The site on this DUF7673 domain-containing protein from Pseudomonadaceae posed a problem of mixed chemistry: a binder had to cover exposed hydrophobic side chains on a helix while accommodating acidic and basic groups beside them and in nearby loops. All structures were modelled, and every effect on binding described here came from a computed interface score rather than a measurement.

Target sequence: MQANKCITDELNRLAVEEAERPYIRAAGVEALRRLVPVAQRDSGQSGVIARFLLSLYNGRAYPFSLTDLRGIDSALWDDCLAVLRLDRRPEQEVHQYIENGDVIWEGFKTVWRAWHTQYN

Starting minibinder, 79 residues: NVADLMSRAQLAEPIPLIEFILANSRPRLGLLKAFGKKLREKGQPRAVQEKNAAEYAWVAKQFAYLEKLLRLFREKLAQ

This is the structural model for those sequences.
């Protein structure tokens, strides 16, 4: 009875997803651009953000505990969520959105190794 | 009979939605293909390359399905 309505409802959901995609991309890239300078600082939250960003590059080599995001500043939290939303269906590597991203992410590996050595 | 339950206006309603989805999906297929090429050229692990290939296949399958669906609605509307 309602077969055409079911098809149209599914098409509407798909159309909304496609319409949202440019905004998700833009918001995620802007969030990423805010997070990178924070991750490069020498502050209490910098190490957490650096390890978060590095895990998106290679989560198998550089695992990240999601509970380490607990208690970070709310603006940083929202930015991490926006980057995750961007990276849910990746169209390129996360570091490729950032000028000199290859060099910057190599720096994050050093932060990760120092952290990992401290706990093992 | 699904056709008996639909008016001419109801047959036309999905067409612009499908056209919009296809127009936005076509560039994304290109982006996923280019990303896969970069992953292969940089020698990224097989698991990472396979995830990209699976995403491309999923989008391509949905694209092909929607192209078929668009043709069917257009054919029925022309009757």
């Amino acid at each position: 009875m309602q077969a055409n309505k079911c098809i149209t409802d599914e098409l509407n959901r798909l159309a909304v997803e496609e319409a949202e995609r440019p905004y998700i991309r833009a918001a995620g890239v802007e969030a990423l651009r805010r997070l990178v300078p924070v991750a490069q600082r020498d502050s209490g939250q910098s190490g957490v953000i650096a390890r978060f960003l590095l895990s998106l590059y290679n989560g198998r080599a550089y695992p990240f505990s999601l509970t380490d995001l607990r208690g970070i500043d709310s603006a940083l939290w929202d930015d991490c969520l926006a980057v995750l939303r961007l990276d849910r269906r990746p169209e390129q590597e996360v570091h490729q959105y950032i000028e000199n991203g290859d060099v910057i992410w190599e720096g994050f590996k050093t932060v990760w190794r120092a952290w990992h050595t401290q706990y093992n | 009979n699904v056709a008996d339950l639909m008016s001419r206006a109801q047959l036309a309603e999905p067409i612009p939605l499908i056209e919009f989805i296809l127009a936005n999906s076509r560039p994304r297929l290109g982006l996923l293909k280019a990303f896969g090429k970069k992953l292969r050229e940089k020698g990224q692990p097989r698991a990472v390359q396979e995830k990209n290939a699976a995403e491309y296949a999923w989008v391509a399958k949905q694209f092909a399905y929607l192209e078929k669906l668009l043709r069917l609605f257009r054919e029925k509307l022309a009757q």

In round 1, L66->I in binder helix 2 was inferior by the score, so the starting design remained the parent sequence. Leucine grazed target L11, and isoleucine grazed L11 and L14, while binder K51 gained a salt bridge to target D87. These contacts did not explain the loss, although β-branched isoleucine may have suited the helix less well.

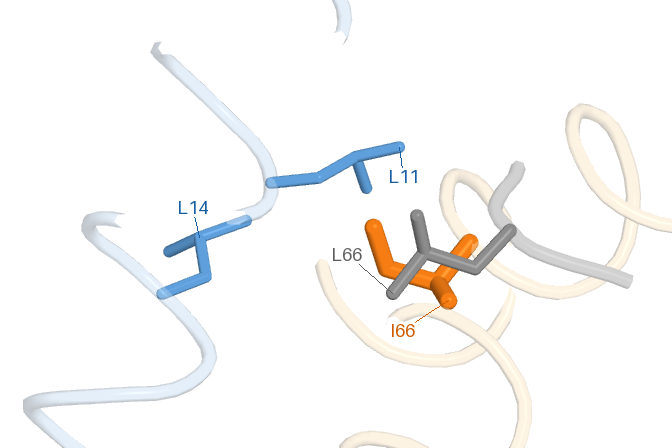
L66->I near target L11 and L14, with the old side chain gray, the new one orange and target residues blue. Here and below, any dashes link polar atoms that lie close in one sampled model; the description keeps to bonds found in a majority of the models.

In round 2, W58->R in helix 2 was predicted to bind far more tightly and became the parent sequence. Both side chains lay against target R89, and arginine brought a like charge close to it. The benefit may therefore have arisen elsewhere: binder Q10 settled against target N4, binder L39 met target E93, and binder Q44 hydrogen-bonded to that same glutamate.

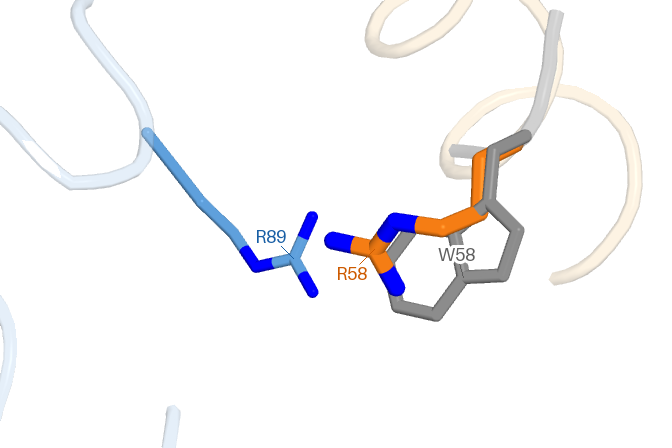
W58->R beside target R89.

Round 3 tested the loop mutation Q44->H, which left the score about level and was not kept. Glutamine had hydrogen-bonded to target E93, whereas histidine only brushed it, and the new packing by binder Q10 and L39 disappeared. Those contacts thus seemed insufficient to explain the preceding gain.

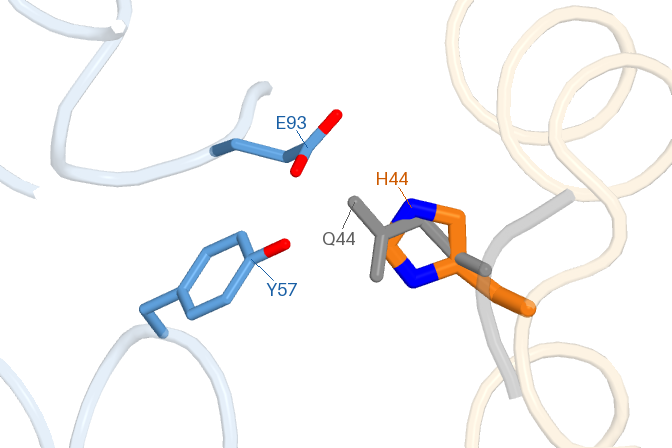
Q44->H with target Y57 and E93.

In round 4, R28->M in helix 1 was far inferior by the score and was rejected. Despite lying against the like-charged target R21, arginine had formed a salt bridge with target E91 and a hydrogen bond to the backbone of target R89. Methionine could replace neither bond, which may explain why the variant could not be placed reliably on the target.

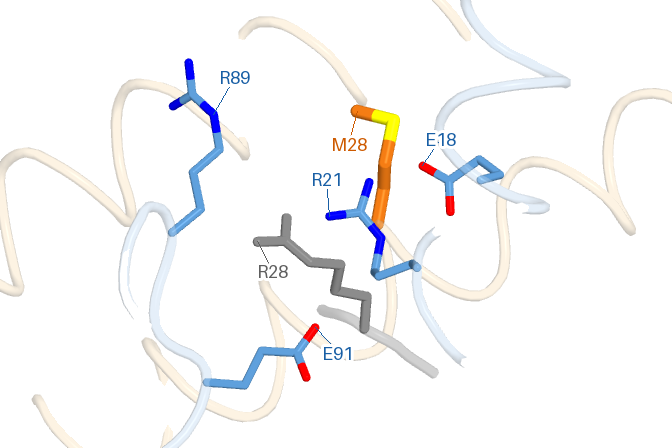
R28->M laid onto the earlier design's pose, with target E18, R21, R89 and E91.

R28->W, in round 5, was expected to be a far weaker binder and was also discarded. Again, no dependable binding arrangement emerged. A large aromatic ring apparently could not stand in for arginine among these charged target residues.

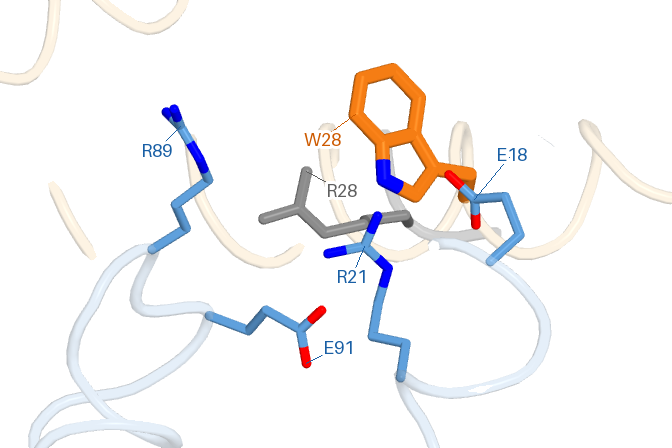
R28->W superimposed on the earlier design's pose, with target E18, R21, R89 and E91.

Round 6 introduced M6->Y in the binder's N-terminal loop, with little change in predicted binding. Methionine had rested on target N4, while tyrosine found no lasting partner. A new contact between binder L32 and target E91 may have compensated. Methionine was retained.

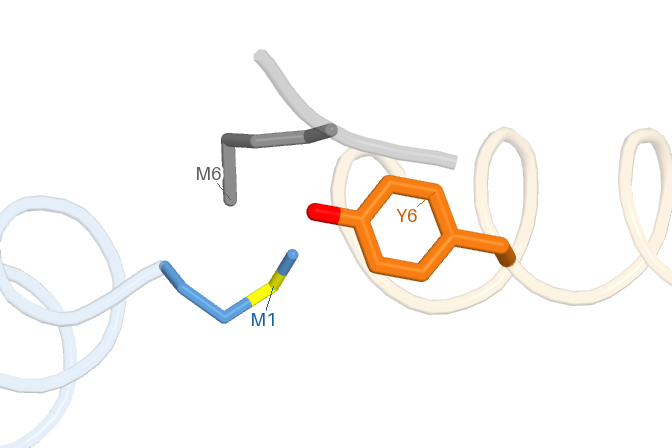
M6->Y near target M1, with the old binder laid onto the new pose.

In round 7, F35->A in helix 1 was superior by the score and was carried forward. Phenylalanine had spread across target P90, E91, Q92 and E93, whereas alanine touched Q92 and made a backbone hydrogen bond to target Q96. Binder S25 gained a hydrogen bond to target E18, and binder L32 and L39 reached target E91 and Q96, respectively. Removing the ring plausibly let the helix seat better against this polar loop, even though binder R28 lost its salt bridge and binder Q44 its bond to target E93.

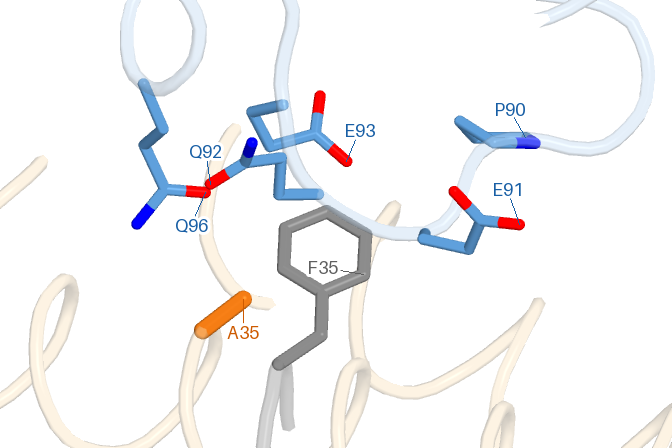
F35->A with target P90, E91, Q92, E93 and Q96.

The round 8 variant, P14->N in helix 1, was expected to be a stronger binder and became the parent sequence. Proline had scarcely reached target L11, but asparagine packed against T8 and L11 and hydrogen-bonded to T8. Binder Q10 and the backbone of L5 also gained hydrogen bonds to target N4, while binder E13 drew away from target T8. Both the small polar side chain and release of proline's backbone constraint may have helped.

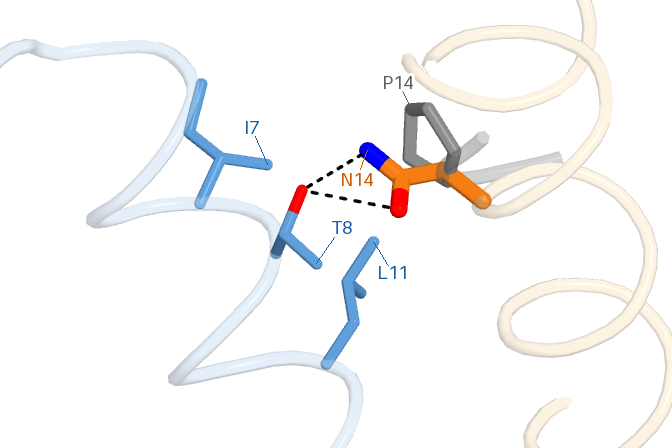
P14->N with target I7, T8 and L11.

In round 9, the loop mutation P45->Q scored about the same as the parent sequence and was set aside. Where proline had skimmed target Y57 and N58, glutamine lay against Y57 and hydrogen-bonded to target N58 and Y62. Binder Q44 shifted its packing from target Y57 to H95. The added bonds may only have repaid the cost of removing water from polar groups.

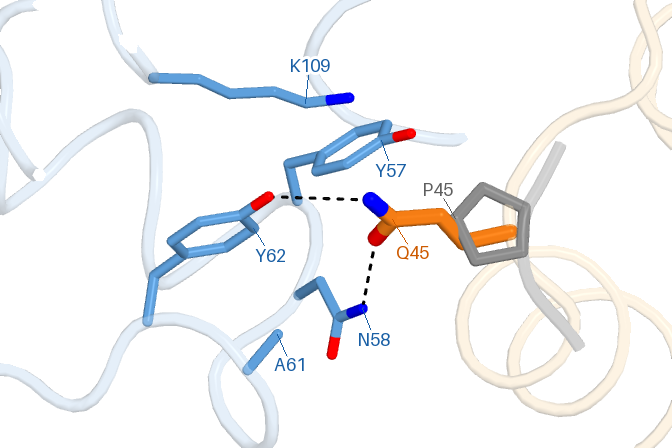
P45->Q with target Y57, N58, A61, Y62 and K109.

N24->K in helix 1 made no appreciable difference to the score in round 10 and was not adopted. Both residues touched target E18, but lysine formed no salt bridge despite its complementary charge. Binder R28 bonded to the backbone of target R89, while binder L17 lost contact with target N12.

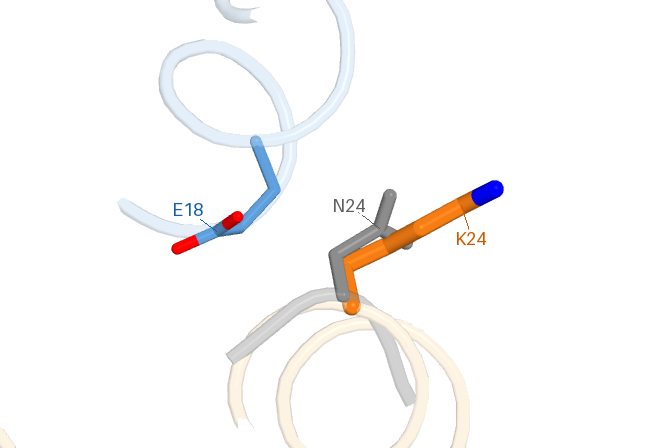
N24->K beside target E18.

In round 11, Q44->Y was predicted to bind about as tightly as the parent sequence, and glutamine stayed. By then, glutamine hydrogen-bonded to target Y57 and D102. Tyrosine bonded to target H95 and D102 and rested against Y57 and H95, apparently an even exchange.

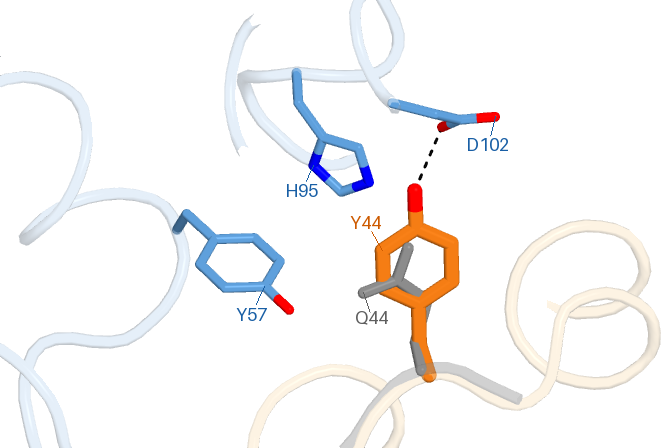
Q44->Y with target Y57, H95 and D102.

Round 12 examined R28->S, which was essentially neutral by the score and was not carried forward. Arginine had lain against target R21 and E91. Serine hydrogen-bonded to both and removed the charge repulsion, although binder E55 and R58 lost their packing against target R89. Set beside methionine and tryptophan, this suggested that polarity mattered here more than positive charge. The comparison was imperfect, however, because this parent sequence had already lost the arginine's salt bridge.

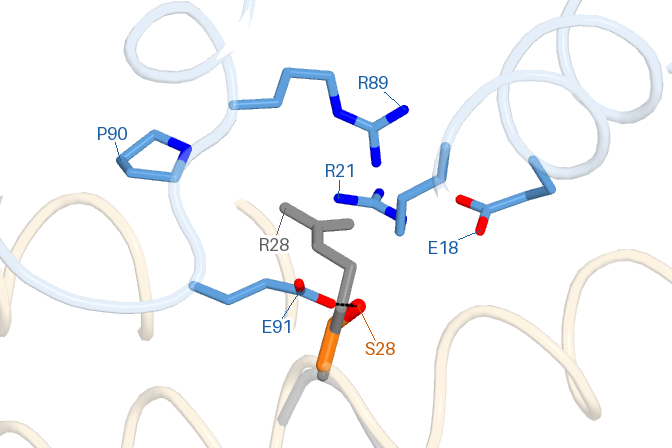
R28->S with target E18, R21, R89, P90 and E91.

In round 13, I21->K in helix 1 was predicted to bind more weakly and was rejected. Isoleucine had covered target L11, L14, A15 and E18. Lysine gained a salt bridge to E18, but gave up L11 and A15 and placed its charge near target R21. The ion pair apparently could not offset the lost hydrophobic packing and added repulsion.

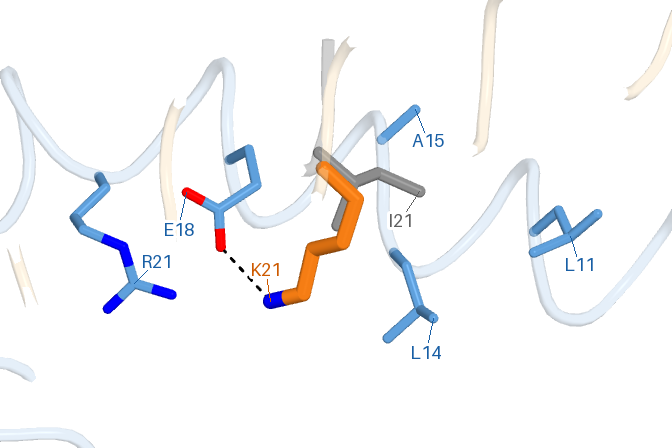
I21->K with target L11, L14, A15, E18 and R21.

Round 14 reversed a helix 1 charge with E13->R, leaving predicted binding much as before. Glutamate had only grazed target T8, and arginine held no consistent contact, as would suit a peripheral position. Binder M6 gained a contact with target I7, but the mutation was not kept.

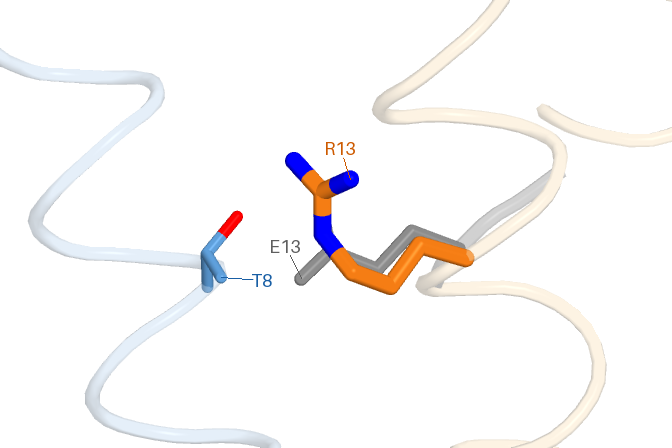
E13->R near target T8.

In round 15, L77->Y near the end of helix 2 hardly moved the score, and leucine remained. Neither side chain engaged the target persistently, which probably explained the indifference.

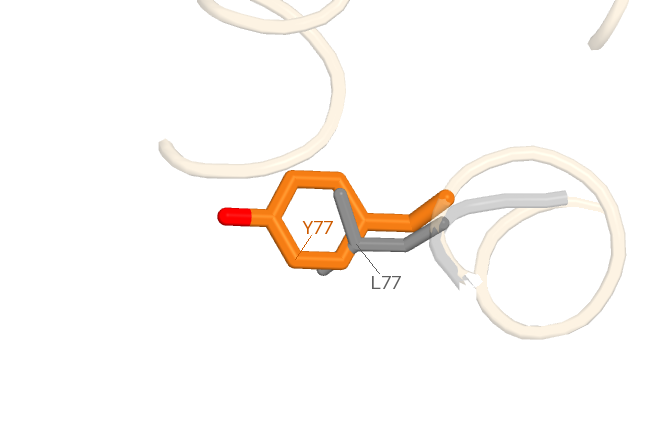
L77->Y, with no target residue close enough to be drawn.

In round 16, L39->M in helix 1 was comparable by the score and was not retained. Both side chains lay against target E93 and Q96, suggesting that either medium-sized nonpolar residue could fill the space.

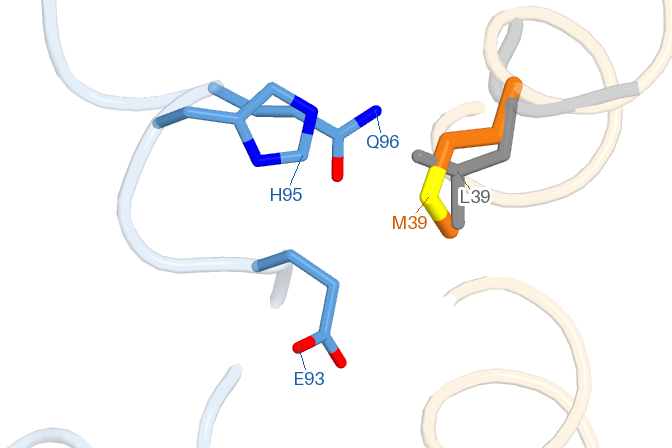
L39->M with target E93, H95 and Q96.

The best design overall carried W58->R + F35->A + P14->N. Its interface was modelled with confidence, and it was expected to be a far stronger binder than the starting design.

Final sequence: NVADLMSRAQLAENIPLIEFILANSRPRLGLLKAAGKKLREKGQPRAVQEKNAAEYARVAKQFAYLEKLLRLFREKLAQ

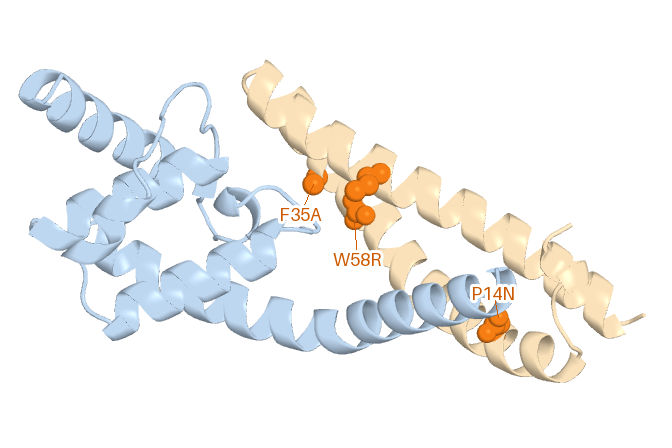
The final complex, with the target pale blue, the binder pale orange and side chains that differ from the start as orange spheres.

Taken together, the predictions favored a hydrophobic face on binder helix 1, with L17, I18, F20 and I21 covering the target helix around L11, L14 and A15. Of these, only position 21 was varied, and isoleucine was preferred to lysine. Polar residues bordered that face, with binder N14 and Q10 hydrogen-bonding to target T8 and N4. Toward the target's charged loop, the models favored a polar side chain at binder position 28 and a small one at 35, and accepted leucine or methionine at 39. On helix 2, binder K51 and E55 paired with target E93 and R89, though neither was tested, and arginine was strongly preferred to tryptophan at 58 for reasons the contacts left unclear.

The predictions argued against bulky nonpolar residues at binder position 28, phenylalanine at 35, proline at 14, a positive charge at 21 and isoleucine at 66. They offered little reward for extra contacts from binder loop positions 44 and 45.